Designing a minibinder against a GGDEF domain

An arginine, long and positively charged, stands out from a helix beside a patch of valine, leucine and isoleucine side chains. This is the binding site considered here, on a GGDEF domain-containing protein from Solicola gregarius.

Target sequence: MQQLADLDPLTGLLRRGAFLAYIQDDLDLVRRRTSMPSLAMLDLDGFKEINDTIGHSAGDAVLARLAQAWTTGVRNGDVLGRYGGDEFALYMPNTSIADAYAVLRRLEQVHPDVTWSAGVTEWHGEPLGEWIERTDRAMYEDKRTRRGEAAS

Starting binder, 70 residues: NPETREEKIKKYRFIAFAIGSLLIAAQDKLISYIENGGTDEDLLKIAQLIENAEKNVEKADAVLAEILAM

Here is the predicted structure of the unmutated complex.
Amino acid sequence: MQQLADLDPLTGLLRRGAFLAYIQDDLDLVRRRTSMPSLAMLDLDGFKEINDTIGHSAGDAVLARLAQAWTTGVRNGDVLGRYGGDEFALYMPNTSIADAYAVLRRLEQVHPDVTWSAGVTEWHGEPLGEWIERTDRAMYEDKRTRRGEAAS
Amino acid sequence: NPETREEKIKKYRFIAFAIGSLLIAAQDKLISYIENGGTDEDLLKIAQLIENAEKNVEKADAVLAEILAM
């Protein structure tokens, strides 16, 4: 029962609340680490258009397939969550921002036909809510840059 | 603003990925039905996934035709 409440039934990944609770517990235990943890937020490009065009069952199948593949592709200790409808989050303990980008490049190569925008940040010791917001802003900026809407 | 040829190719590839994802879902349900047993309702769900994949092939073909006309 507790594990089922923590998991997204479509993808088997941690739901948003369980994902955040996991990070908070781990951050409370972060002592003597060689590297600070990193966080990535991913937003699938064009997912709304695919759902609108080909139907929600196809979108669901896409999410399930990506989640399964990415769970296999992340390292031991890395934690995936389904953060929203088409948003995924990846917590990478003891991982520099450079190594976090290397993990994301691996995930990109698993299914290169599906692209995403990402925010990737290293924890600076701030409260989790502030870290989440900083990472979300990075993701939003990546979205703007990929669409050619850089600030004028 | 019309889509570029490259944007249409990306769209085509994503539709193809979606077709594959539906077929994988159907296959997984069929394996479960065979190994664990199930009902006629489970068979109908498998058929619906395959039908949805077929409809998406038509959409992929339409996008491909647009690409080839460019």

All structures and changes in binding described here come from computer prediction, with no laboratory measurement behind them. The arginine is the target's Arg65, and the binder meets the site mainly with its first helix, with a few contacts from its second. Each variant makes one replacement in the binder and is compared with the parent sequence, the best design up to that point.

Asn56, on the binder's second helix, rests against target Ile54. What does Asn56Tyr do?

Result: Predicted affinity falls sharply, and the variant has no reliable docked position. The much larger ring may lack room among its present neighbors. The parent sequence stays.

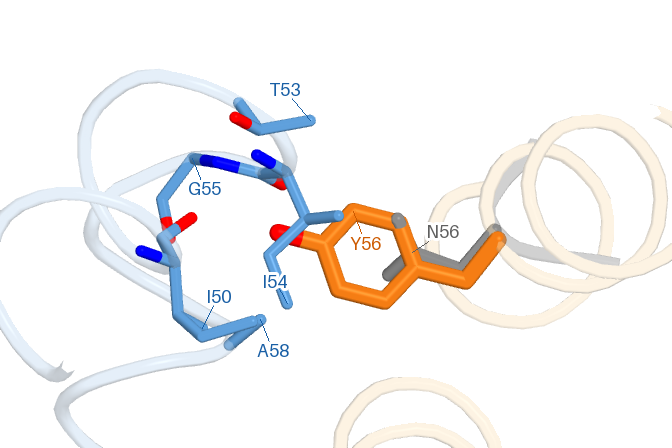
Asn56Tyr laid onto the parent's pose near target Ile50, Thr53 and Ile54, with the old side chain gray, the new one orange and target residues blue. In every panel, a dashed line is a polar contact in that particular model; a bond that most other predictions lack is treated as absent in the text.

Binder Phe17, on the first helix, lies against target Val62, Arg65, Leu66, His111 and Val114, and its backbone hydrogen-bonds to Arg65. How does Phe17Ser fare?

Result: It scores far below the parent sequence. Serine keeps the backbone bond and adds another hydrogen bond to Arg65, but the ring's packing is gone. The binder shifts, and its Arg13 loses a salt bridge to target Asp113. One extra polar contact apparently cannot pay for so much nonpolar surface.

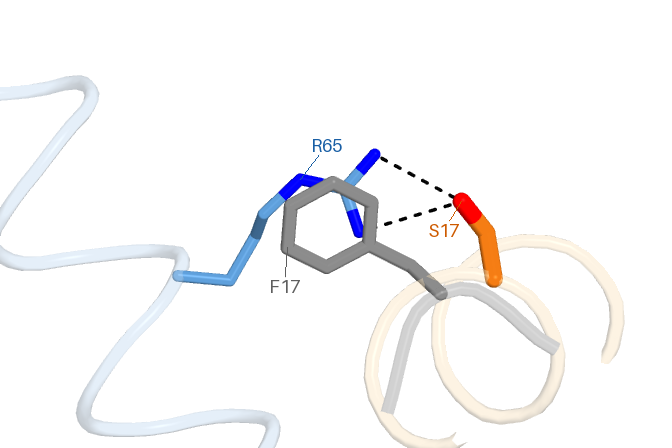
Phe17Ser beside target Arg65, with the old binder laid onto the new pose.

Phe17Tyr adds a hydroxyl to that same closely surrounded ring. What follows?

Result: The modelled interface deteriorates badly. Of the five target partners, tyrosine retains only Arg65. Again the binder moves, losing the salt bridge and the contact between its Phe14 and target Ile50. The hollow probably offers neither space nor a suitable partner for a hydroxyl.

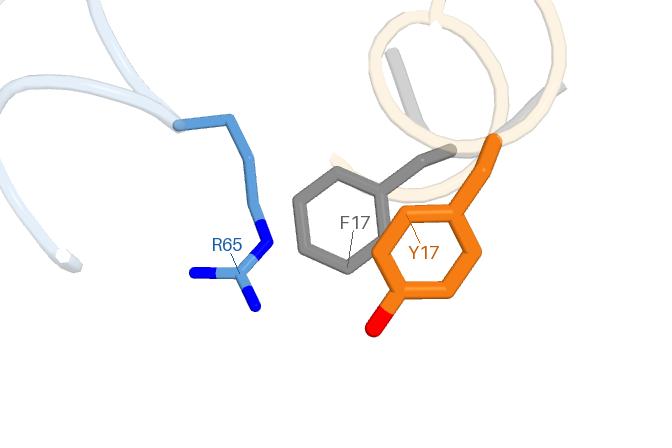
Phe17Tyr beside target Arg65, with the old binder laid onto the new pose.

One turn earlier, binder Phe14 nestles among target Gly46, Ile50, Val62 and Val114. What is the effect of Phe14Pro?

Result: It is expected to hurt greatly. Proline only grazes target Ile50 and Asp113. Losing the ring is a likely cause, though proline also lacks the backbone NH that a helix needs, and this variant cannot separate the two effects.

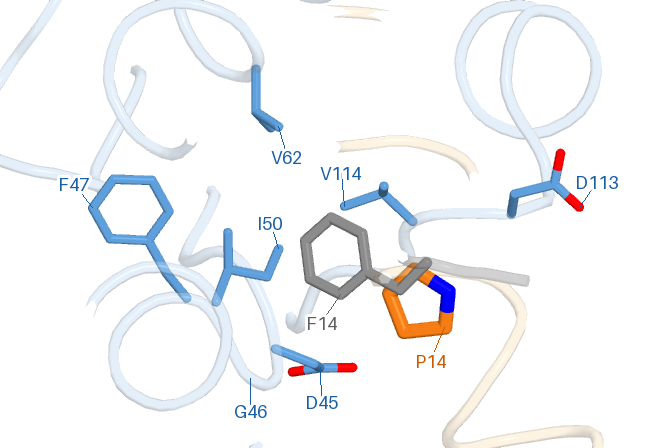
Phe14Pro among target Gly46, Ile50, Val62, Asp113 and Val114.

Binder Leu22, further along the first helix, covers target Ser57, Ala58 and Ala61. How does Leu22His compare?

Result: Predicted affinity falls steeply, with no dependable arrangement of the two chains. The small target residues present a shallow, largely nonpolar surface, which plausibly suits leucine better than a polar ring.

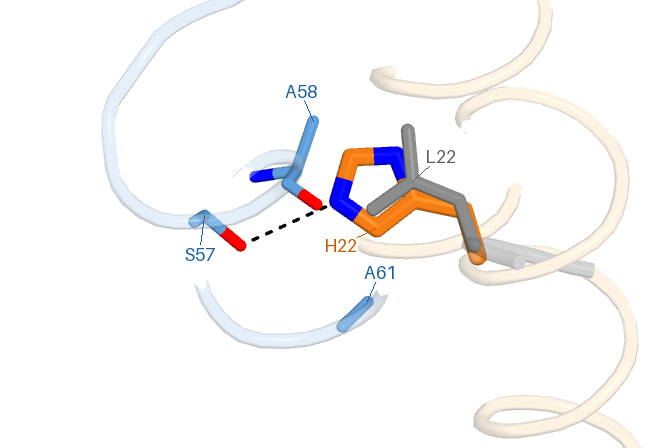
Leu22His opposite target Ser57, Ala58 and Ala61.

Glu58, on the binder's second helix, has no lasting contact with the target. What comes of reversing its charge with Glu58Lys?

Result: The variant scores about level with the parent sequence and is not kept. Lysine also stays clear of the target, which probably explains the indifference. A hydrogen bond appears between binder Lys10 and target Thr115, without evident benefit.

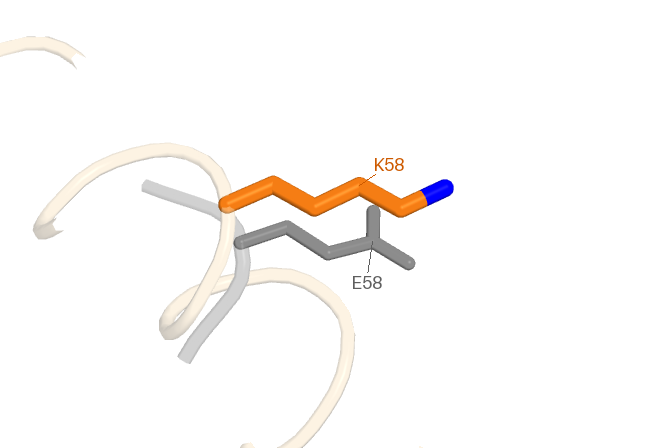
Glu58Lys, with no target residue close enough to be drawn.

Leu22Phe puts a nonpolar ring where leucine meets target Ser57, Ala58 and Ala61. Which side chain does the model prefer?

Result: Leucine, as the variant scores below the parent sequence, though by less than Leu22His. Phenylalanine reaches both alanines but loses Ser57. Among other rearrangements, binder Phe17 loses target Val114 and binder Ser21 loses target Val62. The chemistry seems suitable, but the bulk may unsettle neighboring contacts.

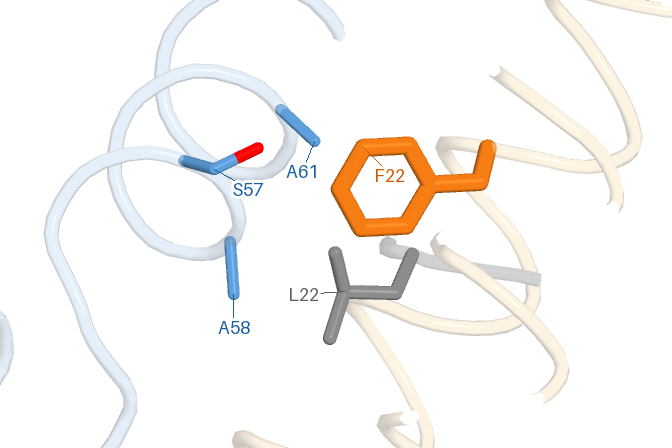
Leu22Phe opposite target Ser57, Ala58 and Ala61.

Next door, binder Ser21 sits against target Ala61, Val62 and Arg65, and hydrogen-bonds to the arginine. What happens with Ser21Tyr?

Result: The modelled interface deteriorates severely, leaving no trustworthy pose. Tyrosine still has a hydroxyl, but carries it on a large ring that probably cannot fit where the two helices pass so closely.

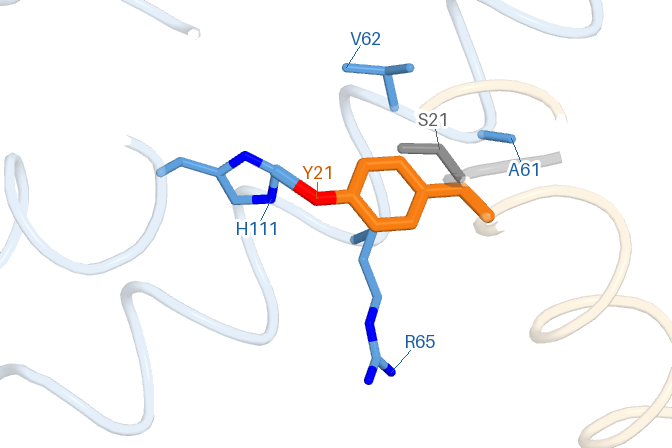
Ser21Tyr near target Ala61, Val62, Arg65 and His111.

Ser21Lys exchanges that serine, the partner of target Arg65, for a long, flexible side chain. How does it do?

Result: Predicted affinity falls a long way, and the binder's placement becomes uncertain. Crowding is again plausible, perhaps compounded by a positive charge next to the arginine.

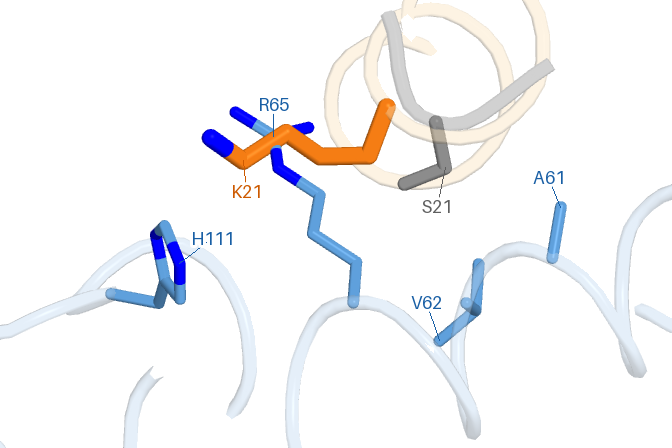
Ser21Lys laid onto the parent's pose near target Ala61, Val62, Arg65 and His111.

What does Leu22Asp do at the leucine that covers target Ser57, Ala58 and Ala61?

Result: This replacement is expected to hurt badly, and no convincing complex emerges. Burying a carboxylate means stripping away its water, and these three residues offer no opposite charge in return, a likely reason for the loss.

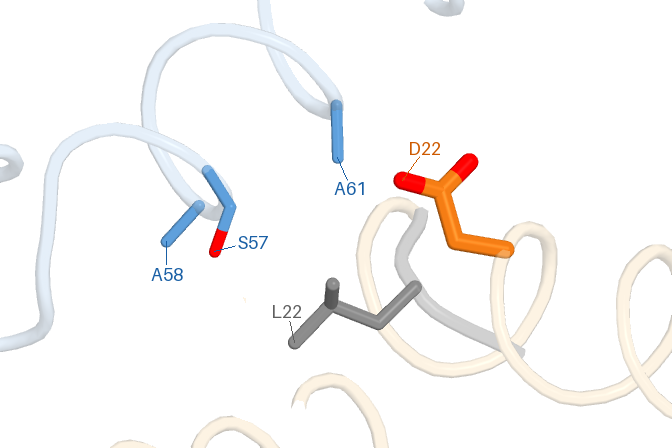
Leu22Asp opposite target Ser57, Ala58 and Ala61.

Ser21Phe places a wholly nonpolar side chain where serine touches target Ala61, Val62 and Arg65. What is the outcome?

Result: It scores far below the parent sequence, without a settled binding mode. Polar, charged and nonpolar replacements have now all done poorly here. Each is much larger than serine and removes its closely held hydroxyl, so size is the simplest shared explanation.

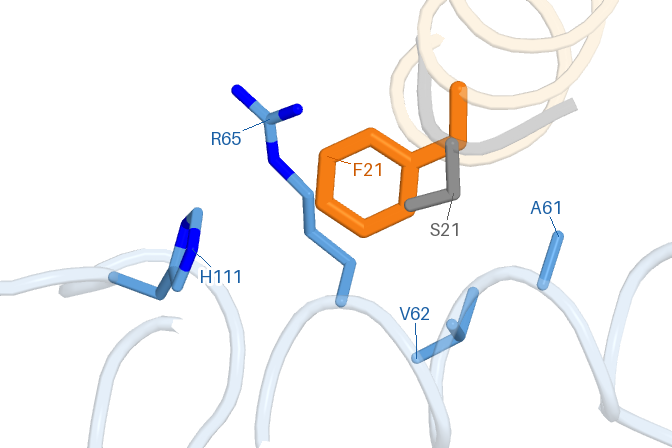
Ser21Phe near target Ala61, Val62, Arg65 and His111.

Ile19, on the binder's first helix, makes no consistent contact with the target. What does Ile19Ala do?

Result: Predicted affinity rises, and this variant becomes the parent sequence. Alanine merely brushes target Ile54, so the larger changes lie elsewhere. Binder Ile15 and Ala18 now meet target Ile50, and binder Phe14 reaches target Asp45. Binder Phe17 loses its backbone bond to target Arg65, Ser21 loses its packing on that arginine, and Asn52 loses a hydrogen bond to target Ser57. Removing bulk may let the helix settle closer to Ile50.

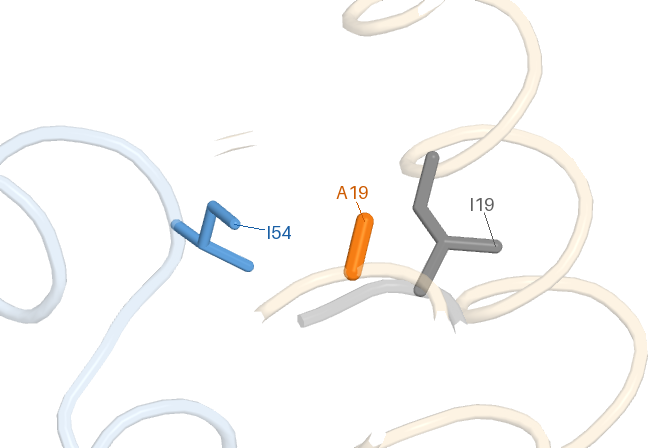
Ile19Ala beside target Ile54.

In this parent sequence, binder Ile15 leans on target Ile50, Thr53 and Ile54. How does Ile15His fare?

Result: The modelled interface deteriorates greatly, and the docking is no longer reliable. A polar ring is probably a poor substitute for branched hydrocarbon against two isoleucines.

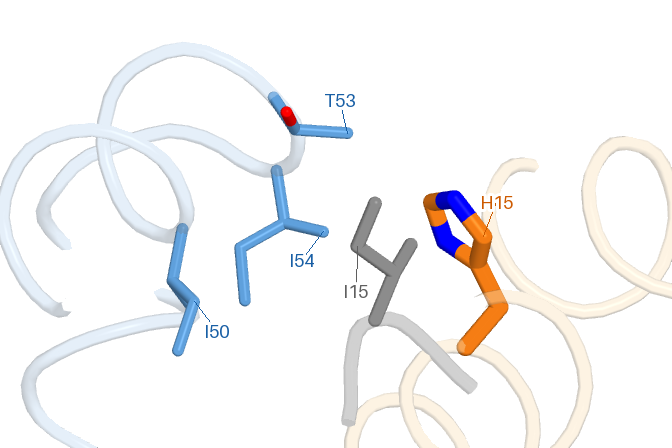
Ile15His near target Ile50, Thr53 and Ile54.

Binder Asn56 still rests against target Ile54. What does Asn56Tyr do now that binder position 19 is alanine?

Result: It scores above the parent sequence and is carried forward alongside Ile19Ala. Tyrosine lies against target Thr53 and Ile54 and hydrogen-bonds to the backbone of Thr53. Binder Asn52 gains a hydrogen bond to the backbone of Ile54, while the recent contacts from Phe14 to Asp45 and from Ile15 to Ile50 disappear. The earlier Asn56Tyr variant differs from this one only at position 19, so the predicted benefit depends on that residue. Alanine may open room for the ring, directly or by reseating the binder.

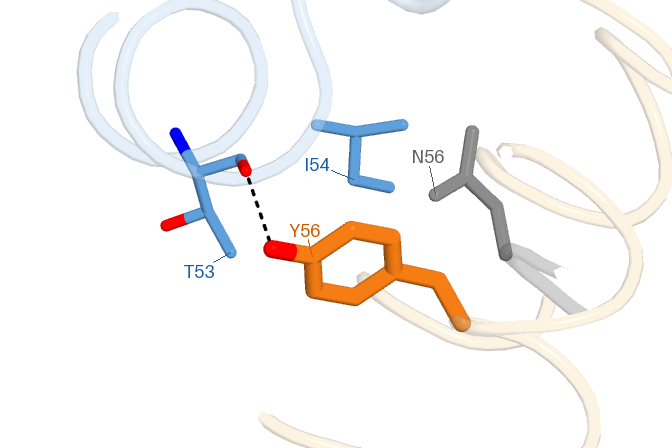
Asn56Tyr beside target Thr53 and Ile54.

Binder Ala19 just skims target Ile54. What is the effect of Ala19Val?

Result: Predicted affinity falls heavily, and the model finds no firm placement. Valine adds only two methyl groups, but it branches next to the backbone, as isoleucine does. Both do poorly in combination with binder Tyr56, which supports the idea that the tyrosine needs a small residue here.

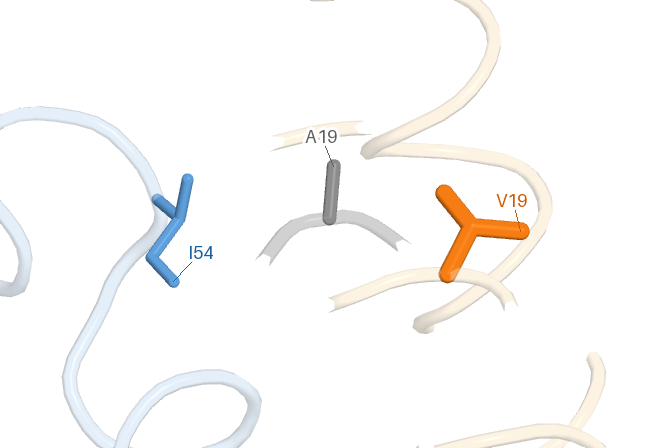
Ala19Val beside target Ile54.

Binder Phe17 now contacts target Val62, Arg65, His111 and Val114. How does Phe17Glu, which brings a negative charge near the arginine, compare?

Result: It scores far below the parent sequence and yields no credible pose. Any attraction to Arg65 is presumably outweighed by losing the ring and putting a charge against two valines. Like serine and tyrosine, glutamate introduces polarity where plain phenylalanine seems to fit.

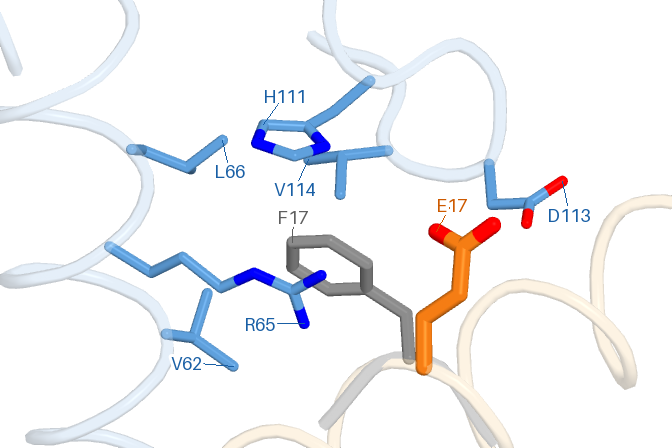
Phe17Glu laid onto the parent's pose near target Val62, Arg65, Leu66, His111, Asp113 and Val114.

Ala18, on the binder's first helix, presses its methyl group against target Ile50. What follows from Ala18Gln?

Result: The replacement is expected to hurt severely, with the binder left without a well-defined position. Alanine's side chain is so short that its contact implies a close approach, probably too close for a long polar residue.

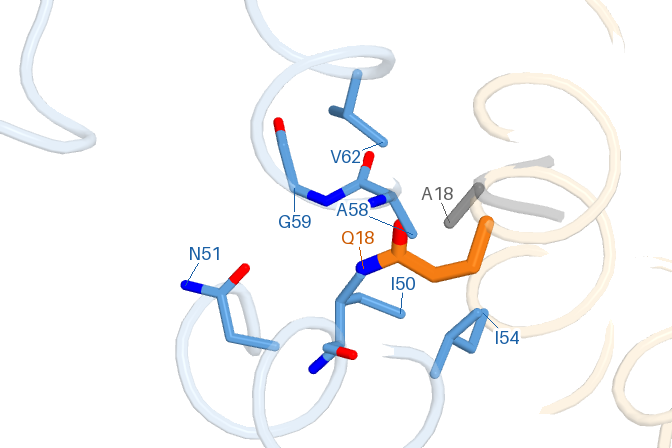
Ala18Gln among target Ile50, Ile54, Ala58 and Val62.

Binder Leu22 now touches target Ser57 and Ala58. What does Leu22His do with Ala19 and Tyr56 in place?

Result: Once more the modelled interface deteriorates sharply and the pose is uncertain. Unlike Asn56Tyr, this replacement behaves the same in both backgrounds, suggesting a mismatch between histidine and the target surface itself.

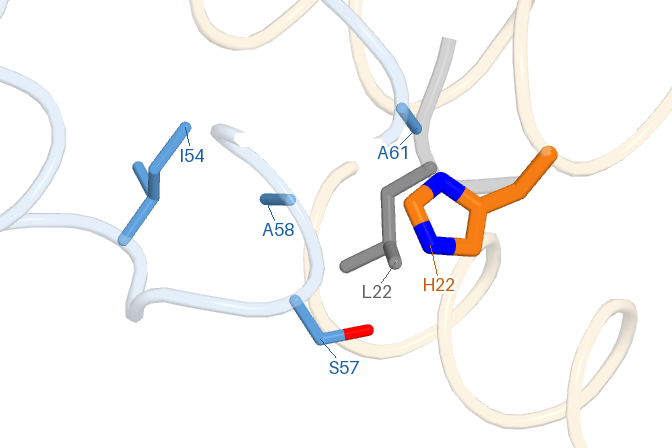
Leu22His near target Ile54, Ser57, Ala58 and Ala61.

Binder Ala25, on the first helix, lightly touches target Ala61. How does Ala25Gly fare?

Result: Predicted affinity falls a great deal, and no reliable complex is obtained. So faint a contact hardly explains the loss. Glycine's flexibility may weaken the helix that carries most of the interface.

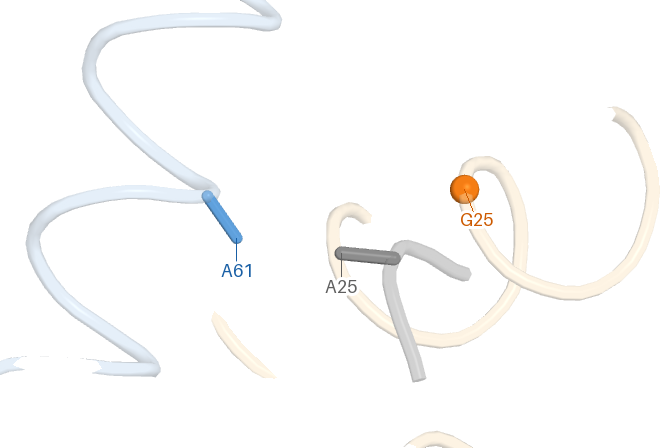
Ala25Gly beside target Ala61.

The best design overall carries Ile19Ala and Asn56Tyr. It scores far above the starting binder, and its interface is predicted with confidence.

Final sequence: NPETREEKIKKYRFIAFAAGSLLIAAQDKLISYIENGGTDEDLLKIAQLIENAEKYVEKADAVLAEILAM

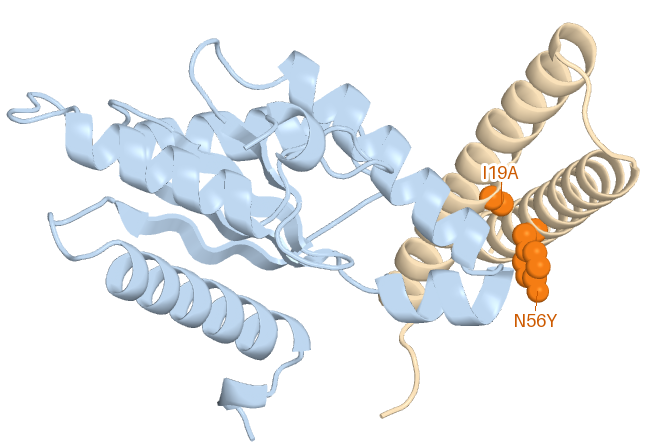
The final complex, with the target pale blue, the binder pale orange and the side chains that differ from the start shown as orange spheres.

The predictions favor a binder helix anchored by two phenylalanines. Phe14 lies among target Gly46, Ile50, Val62 and Val114, and Phe17 among target Val62, Arg65, His111 and Val114. Around them, small residues are preferred: Ala18 against target Ile50, Ser21 against target Ala61 with a hydrogen bond to Arg65, and alanine over glycine at binder position 25. Leucine is the best side chain tried at binder position 22, over target Ser57 and Ala58, and isoleucine is favored over histidine at position 15.

On the second helix, the models favor Tyr56 against target Thr53 and Ile54, paired with alanine at binder position 19, while binder Asn52 bonds to the backbone of Ile54. At the rim, binder Lys10 and Lys11 form salt bridges with target Asp45 and Glu49, although Lys10 also sits near the like charge of target Arg146, and neither lysine is tested by replacement.

The predictions argue against polar or charged replacements at binder positions 15, 17 and 22, added bulk at 18 and 21, branched residues at 19 alongside Tyr56, and proline at 14. They favor a close, mostly nonpolar fit, with each replacement judged together with the residues around it.